User: An aspartate sits among glutamates on a helix of my target, a ubiquitin-like domain-containing protein from Cyanophyceae. What suits a nanobody facing that patch?

Target: METIKVTVRTVDGNFKKTTDVPGDMLIEDFQEQAQELANLSSVPCHLLLSLDKTTKILQGNDTFQGAGIQPGSLLTLTPNAEGGY

Starting nanobody: QVQLQESGGGLVQAGGSLRLSCTTSGFTEDILSMSWFRQAPGEEREFVGRISLRRDTTRYADSVKGRFTISRDNAKNTFYLQMNSLKTEDTAVYYCAAVLRFSSPIYWGQGTQVTVSS

Co-folded model of the target and the binder:
């Protein structure tokens, strides 16, 4: 099983982790674990993939490989707050 | 050693029902989620449904929503996929997959064949 090295962080920078993730892992599975480690288990969030000039909201039923996440990608765990946190 | 074993597959006529089981053993860490996938010959593996043990929630692929239900029996270390109103398009090998954490491999069962005849 191929793994993809990624970095996940919170917007405020208080949480940051670099880890290897199986390419067949669901985004939803990763996000739930990342929220737990960041002490955000009770906070509705979404996961953003940083791209060269934009960001992409990742869909929970995609896999890492299916979403096109490349080694070295930066993922940002973002609370669901209207008007923008 | 960590093991997942699917069972309950078989031949069923369209409109019928089957219940698949996924029995777990040898896990020393908590399972965070259990997912069901299916794969027909010559096709890519397709997501079917997921239960999150931490959030106690379920999510299903649109193609099976309303027809399939995931449940569990903690006393038997078993997860179930109840499949109702089966269609010929549901014919596939069904796999369960357990997720522990993102630094661990995903644990897959061996698969169980479901064949739906018209």
């Amino acid at each position: 099983m191929e793994t993809i090295k990624v970095t996940v962080r919170t917007v405020d920078g208080n949480f940051k982790k670099t880890t290897d993730v199986p390419g067949d892992m669901l985004i939803e599975d990763f996000q739930e674990q990342a929220q737990e480690l960041a002490n955000l288990s009770s906070v509705p969030c979404h996961l953003l993939l940083s791209l060269d000039k934009t960001t992409k909201i990742l869909q929970g039923n995609d896999t890492f490989q299916g979403a096109g996440i490349q080694p070295g990608s930066l993922l940002t765990l973002t609370p669901n707050a209207e008007g923008g946190y | 050693q960590v093991q997942l074993q699917e069972s309950g597959g078989g031949l069923v006529q369209a409109g019928g029902s089957l219940r698949l089981s996924c029995t777990t053993s040898g896990f020393t860490e908590d399972i965070l989620s259990m997912s069901w996938f299916r794969q027909a010959p010559g096709e890519e593996r397709e997501f079917v449904g997921r239960i999150s043990l931490r959030r106690d929630t379920t999510r299903y692929a649109d193609s099976v929503k309303g027809r399939f239900t995931i449940s569990r029996d903690n006393a038997k270390n078993t997860f179930y996929l109840q499949m109702n109103s089966l269609k010929t398009e549901d014919t596939a090998v069904y796999y369960c997959a357990a997720v522990l954490r993102f630094s661990s491999p995903i644990y897959w069962g061996q698969g169980t064949q479901v064949t739906v005849s018209s």

Model: Every structure and outcome here is computed, with no binding measurements behind it. Residues are numbered sequentially along each chain, not by an antibody scheme. Each trial mutates the best binder so far, the incumbent, and is compared with it.

User: The binder's Val99, in CDR3, rests against target Asp29. How would binding shift with Val99Leu?

Model: It is predicted to weaken sharply. No reliable bound arrangement emerges, perhaps because there is little room for a longer side chain.

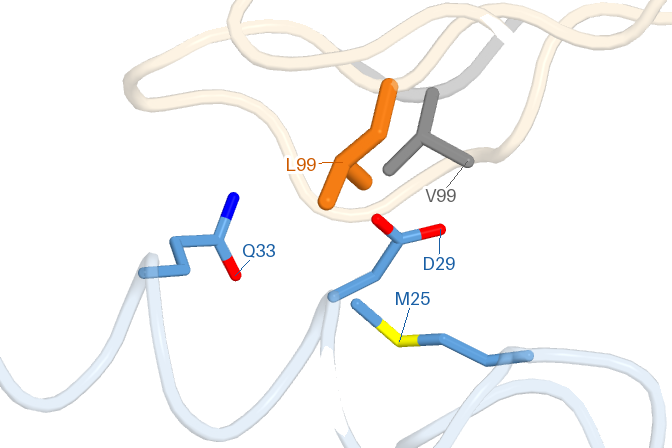
Val99Leu near target Met25, Asp29 and Gln33, with the old side chain gray, the new one orange and target residues blue. In every panel, a dashed line is a polar contact in that particular model; the text counts only contacts that most of the models share.

User: Arg50 in CDR2 forms salt bridges with target Glu28, Asp29 and Glu32. True or false: Arg50Lys would cost some binding.

Model: True, predicted binding drops, and the binder's placement becomes uncertain. Lysine keeps the charge but probably cannot span three carboxylates as arginine's broad guanidinium group does.

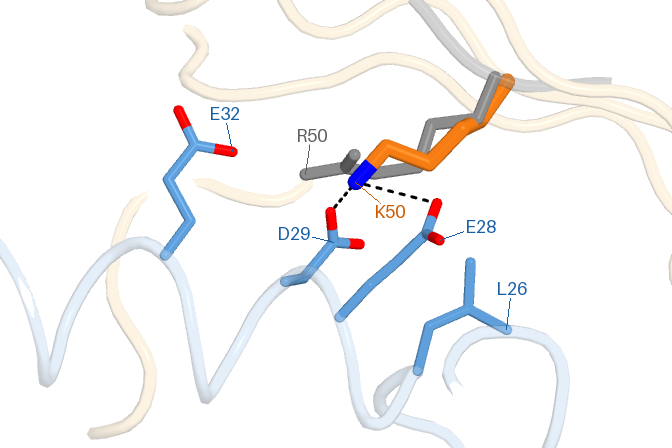
Arg50Lys beside target Glu28, Asp29 and Glu32.

User: Asp56 in CDR2 has no steady target contact. Would Asp56Gly strengthen the grip?

Model: No, modelled binding stays roughly where it is. Glycine finds no partner either, and the incumbent keeps its aspartate.

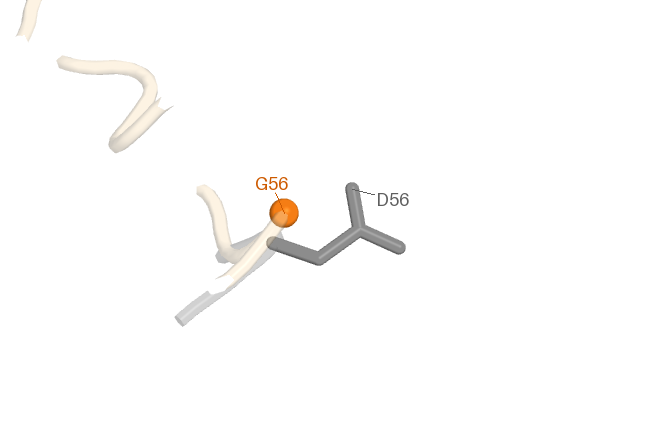
Asp56Gly, with no target residue close enough to draw.

User: Arg101 in CDR3 grazes target Met25 and Gln33. What would Arg101Pro do?

Model: It is expected to weaken binding, and the complex is no longer well defined. Since little direct contact is at stake, proline may be restricting the loop's backbone unfavorably.

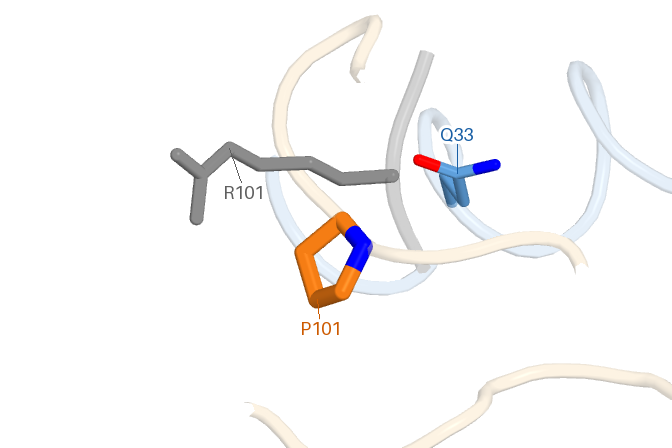
Arg101Pro laid onto the earlier pose, near target Gln33.

User: Arg55 in CDR2 lies against target Glu32. True or false: Arg55Asn would cost binding.

Model: False; predicted binding improves, and Asn55 joins the incumbent. The asparagine has no steady partner on the target, so the contacts do not explain the gain.

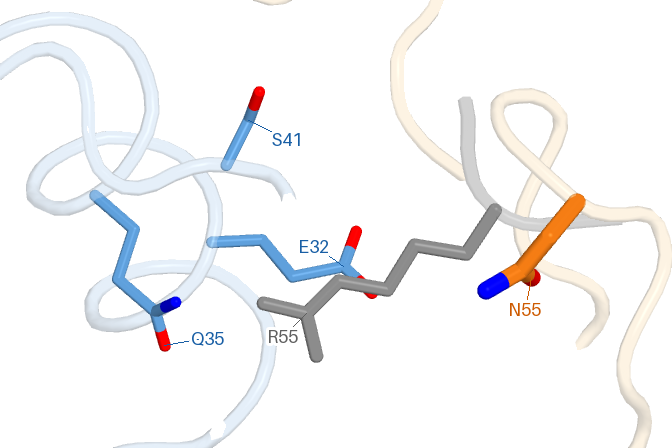
Arg55Asn near target Glu32, Gln35 and Ser41.

User: The binder's Arg101 now brushes only target Gln33. Would Arg101Glu tighten the grip?

Model: No, the computed grip is far weaker, with no dependable docking. A plausible reason is repulsion between the new carboxylate and the acidic helix, where target Glu36 lies nearby.

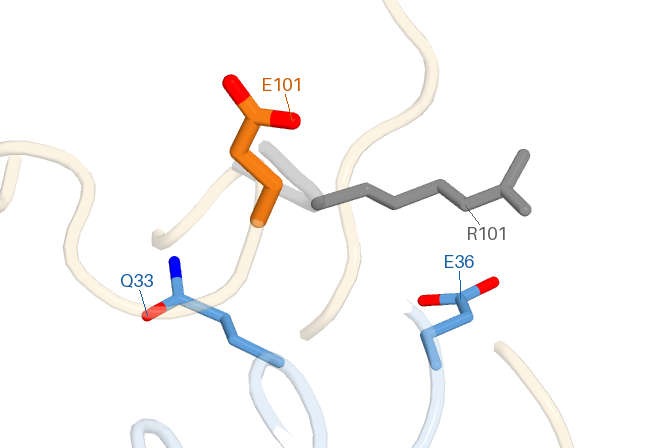
Arg101Glu laid onto the earlier pose, near target Gln33 and Glu36.

User: Ser104 in CDR3 just reaches target Pro22. How would binding respond to Ser104Val?

Model: It is predicted to hold level, so serine stays. Valine nestles against target Thr19, Val21 and Pro22, and binder Arg101 meets target Glu36, but the added contact brings no clear benefit.

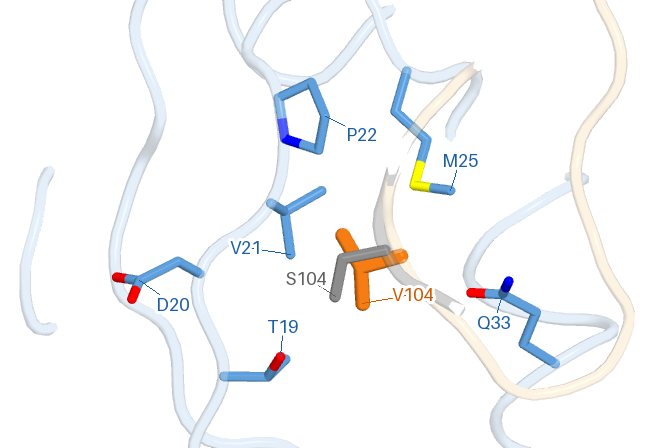
Ser104Val beside target Thr19, Val21 and Pro22.

User: In CDR3, Val99 now touches target Met25 and Asp29, while Ile106 covers target Pro22, Asp24 and Met25. True or false: Val99Gln with Ile106Phe would cost binding.

Model: True, the predicted loss is large, and no convincing complex forms. Both replacements are bigger and may crowd the surface around target Met25, though neither can be blamed individually.

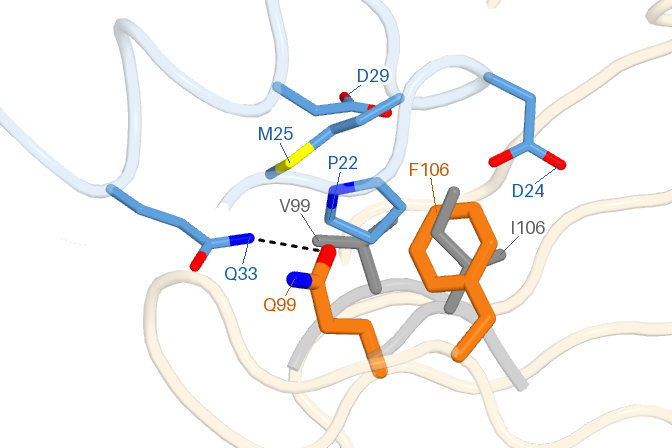
Val99Gln and Ile106Phe near target Pro22, Asp24, Met25 and Asp29.

User: Ser52 in CDR2 hydrogen-bonds to target Glu32. Would Ser52Arg strengthen the hold?

Model: No, modelled binding falls steeply, leaving the binder without a trustworthy position. The charge suits glutamate, so the difficulty may be fitting a long side chain into this incumbent's interface.

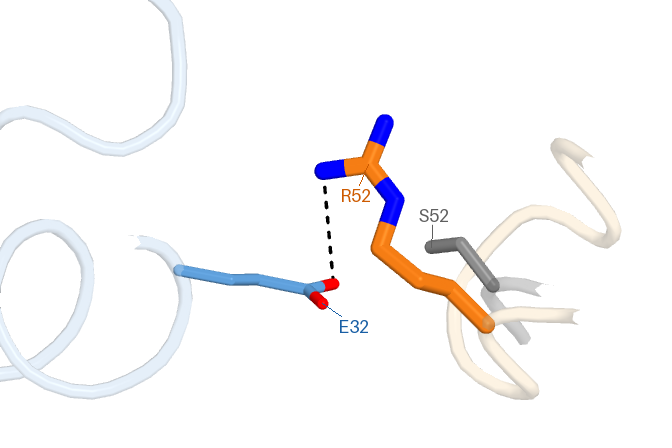
Ser52Arg beside target Glu32.

User: Phe102 in CDR3 currently leans on target Leu37. How would binding shift with Phe102Asn?

Model: Hardly at all in the prediction, and phenylalanine stays. Asparagine makes no lasting contact, which suggests that the ring contributes little in this incumbent.

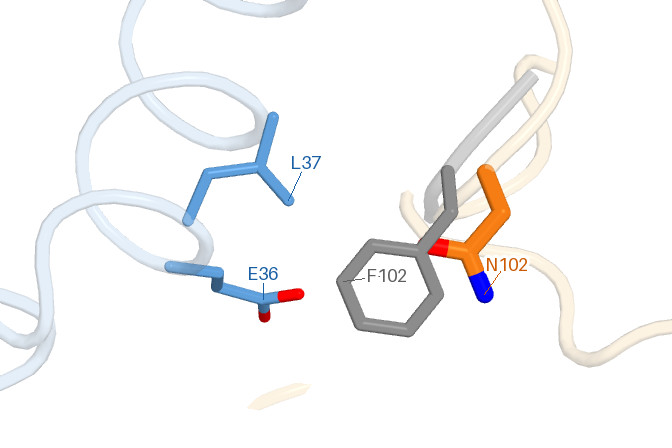
Phe102Asn near target Glu36 and Leu37.

User: The binder's Arg50 still bridges target Glu28, Asp29 and Glu32. True or false: Arg50Tyr would cost binding.

Model: True, much of the predicted binding goes, and the docking becomes uncertain. Tyrosine is large but neutral, so it presumably leaves the acidic cluster uncompensated.

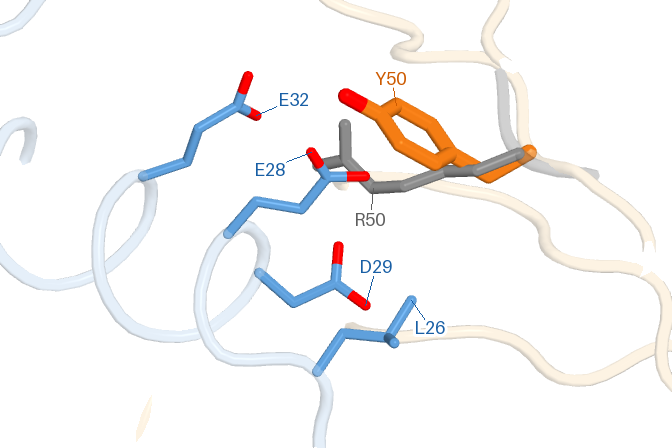
Arg50Tyr laid onto the earlier pose, near target Glu28, Asp29 and Glu32.

User: Would Arg50Thr, putting a small polar residue opposite those same acids, improve the grip?

Model: No, the expected grip is far weaker, again without a reliable arrangement. Threonine likely fails for want of both reach and charge.

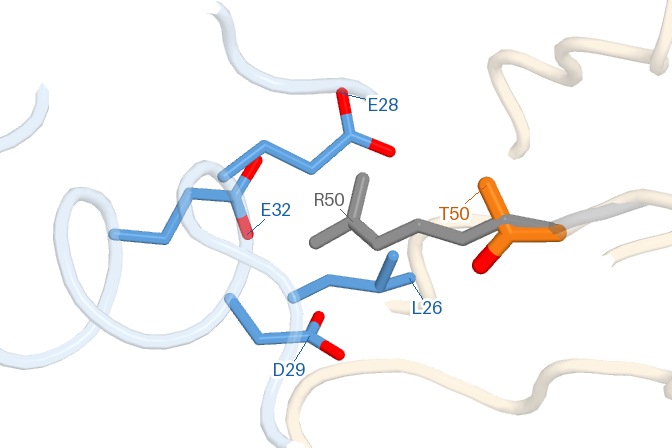
Arg50Thr laid onto the earlier pose, near target Glu28, Asp29 and Glu32.

User: The binder's Ser104 skims target Pro22, and its Ile106 contacts target Pro22, Asp24 and Met25. How would Ser104Val with Ile106Val affect binding?

Model: It is predicted to strengthen, and both valines enter the incumbent. Val104 takes over target Pro22 while Val106 keeps Asp24 and Met25. Binder Arg101 gains contact with target Glu36, and binder Phe102 leaves target Leu37. Since Ser104Val alone changes little, trimming position 106 probably helps, either by itself or by letting the pair share this surface.

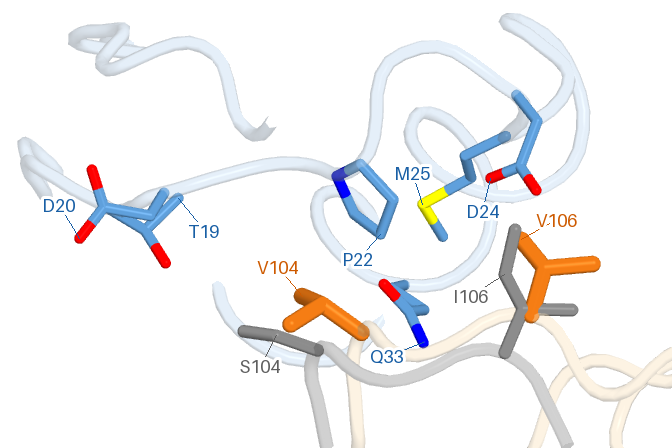
Ser104Val and Ile106Val near target Pro22, Asp24 and Met25.

User: In CDR1, Leu32 now sits against target Asp29 and Glu32, and Ser33 hydrogen-bonds to that aspartate. True or false: Leu32Ile with Ser33Asn would cost binding.

Model: True, computed binding declines. Ile32 meets target Gln33, Asn33 hydrogen-bonds to both acids, and binder Arg50 and Phe102 gain contacts. However, binder Leu100 loses its backbone hydrogen bond to target Gln33, and binder Arg101 its salt bridge to target Glu36. Those losses may outweigh the gains, but the two mutations' effects cannot be separated.

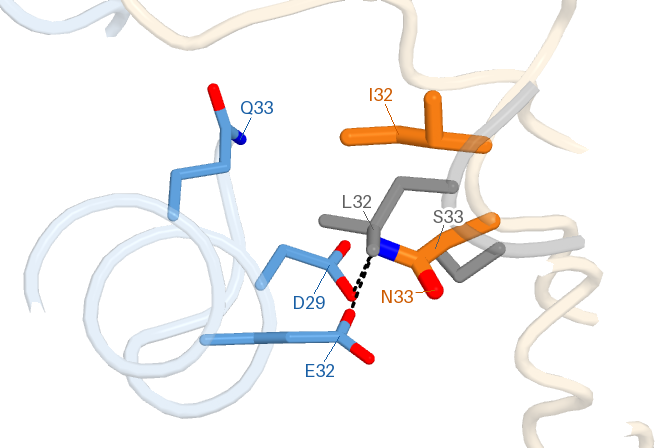
Leu32Ile and Ser33Asn near target Asp29, Glu32 and Gln33.

User: With the binder's Leu32 still against target Asp29 and Glu32, would Leu32Arg strengthen the grip?

Model: Yes, predicted binding strengthens, making this the incumbent. Arg32 lies along target Gln33 and forms a salt bridge with target Glu36, which binder Arg101 and Phe102 release. Phe102 gains target Lys17 and Thr19, and binder Arg50 settles against target Asp29. Arginine probably suits the spot because its stem can pack while its tip reaches the acid.

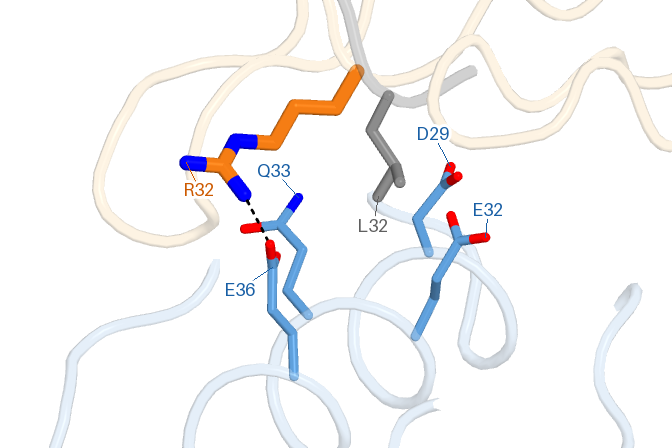
Leu32Arg near target Asp29, Glu32, Gln33 and Glu36.

User: In this incumbent, Arg50 retains its bridges to target Glu28, Asp29 and Glu32. How would Arg50Thr fare now?

Model: Binding is again predicted to weaken greatly. Threonine only grazes target Leu26 and Glu28, while binder Arg54 and Arg59 lose packing against target Glu36 and Glu28, respectively. The added CDR1 arginine apparently cannot substitute for this one.

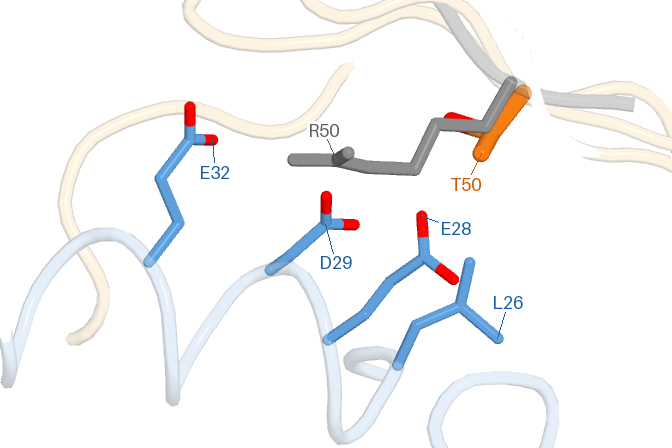
Arg50Thr near target Leu26, Glu28, Asp29 and Glu32.

User: The binder's Ser52 still hydrogen-bonds to target Glu32. True or false: Ser52Arg would cost this incumbent binding.

Model: False; modelled binding is retained, though serine stays. Arg52 forms a salt bridge with that glutamate, perhaps offset by binder Arg54 losing its packing against target Glu36. The contrast with the earlier trial suggests that tolerance here depends on the rest of the interface.

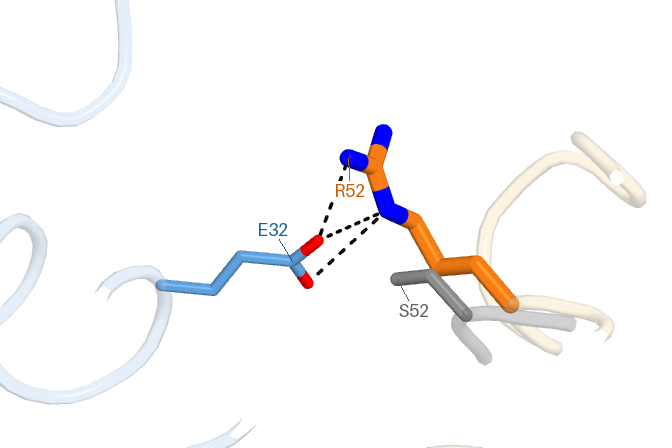
Ser52Arg next to target Glu32.

User: Would Ser52Asn, replacing that same hydrogen-bonding serine, tighten the hold?

Model: No, expected binding is about level, and the incumbent stands. Asparagine preserves the bond to target Glu32, which may be enough, although binder Arg50, Arg54 and Arg59 each lose some packing.

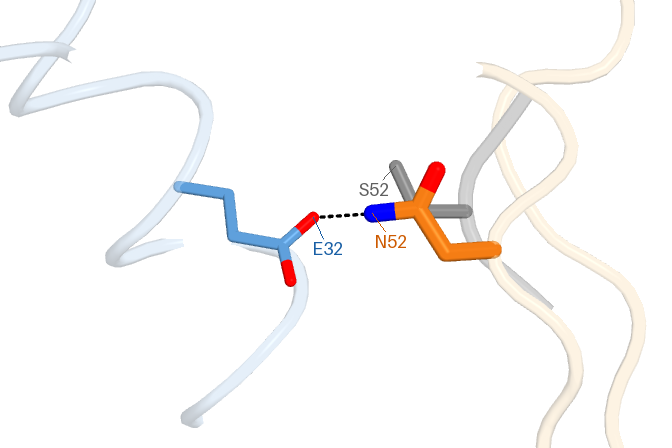
Ser52Asn beside target Glu32.

User: Thr28 in CDR1 has no steady contact, and Asn55 in CDR2 lightly touches target Glu32. How would binding shift with Thr28Val and Asn55Asp?

Model: It is predicted to stay much the same, so neither is kept. Val28 finds no partner, Asp55 puts a like charge near target Glu32, and binder Arg54 loses packing against target Glu36. The contacts do not explain why this is tolerated.

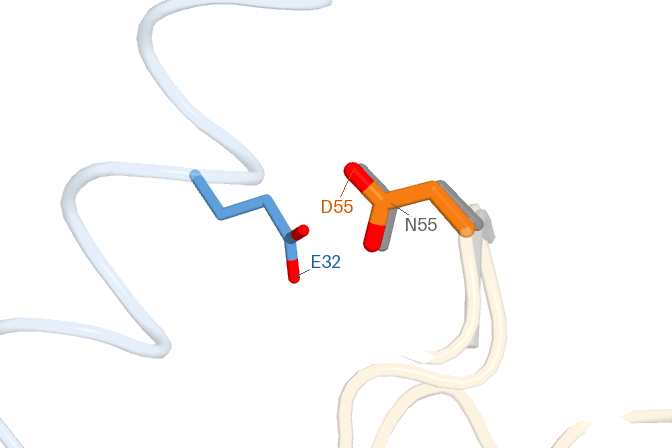
Asn55Asp near target Glu32.

User: Which design comes out best overall?

Model: The one carrying Leu32Arg, Arg55Asn, Ser104Val and Ile106Val. Its predicted binding is far better than the starting nanobody's, and its interface is modelled with confidence.

Final nanobody: QVQLQESGGGLVQAGGSLRLSCTTSGFTEDIRSMSWFRQAPGEEREFVGRISLRNDTTRYADSVKGRFTISRDNAKNTFYLQMNSLKTEDTAVYYCAAVLRFSVPVYWGQGTQVTVSS

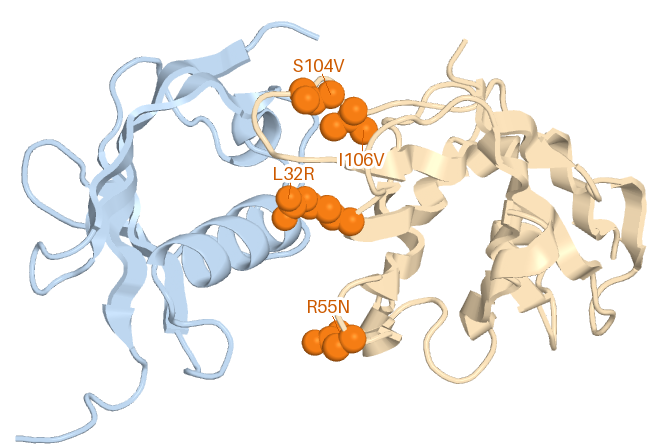
The final complex, with the target pale blue, the binder pale orange and side chains that differ from the start as orange spheres.

User: What does this target want from a binder?

Model: The predictions favor well-placed arginines along its acidic helix. Foremost is binder Arg50, bridging target Glu28, Asp29 and Glu32, where even lysine falls short. Binder Arg32 and Arg54 pair with target Glu36, and binder Arg59 with target Glu28. The binder's small polar Ser33 and Ser52 hydrogen-bond to target Asp29 and Glu32. More positive charge is not always preferred, since asparagine beats arginine at binder position 55.

In CDR3, they favor compact valines at 99, 104 and 106, near target Pro22, Met25 and Asp29. Binder Phe102 spreads across target residues including Met25, Phe30 and Leu37, though it is replaceable in an earlier incumbent where it touches less. Framework Phe37 and Phe47 cover target Leu26, and framework Trp108 hydrogen-bonds to target Asp24, but no trial tests them.

The predictions argue against replacing Arg50, enlarging Val99, or putting proline or glutamate at binder position 101.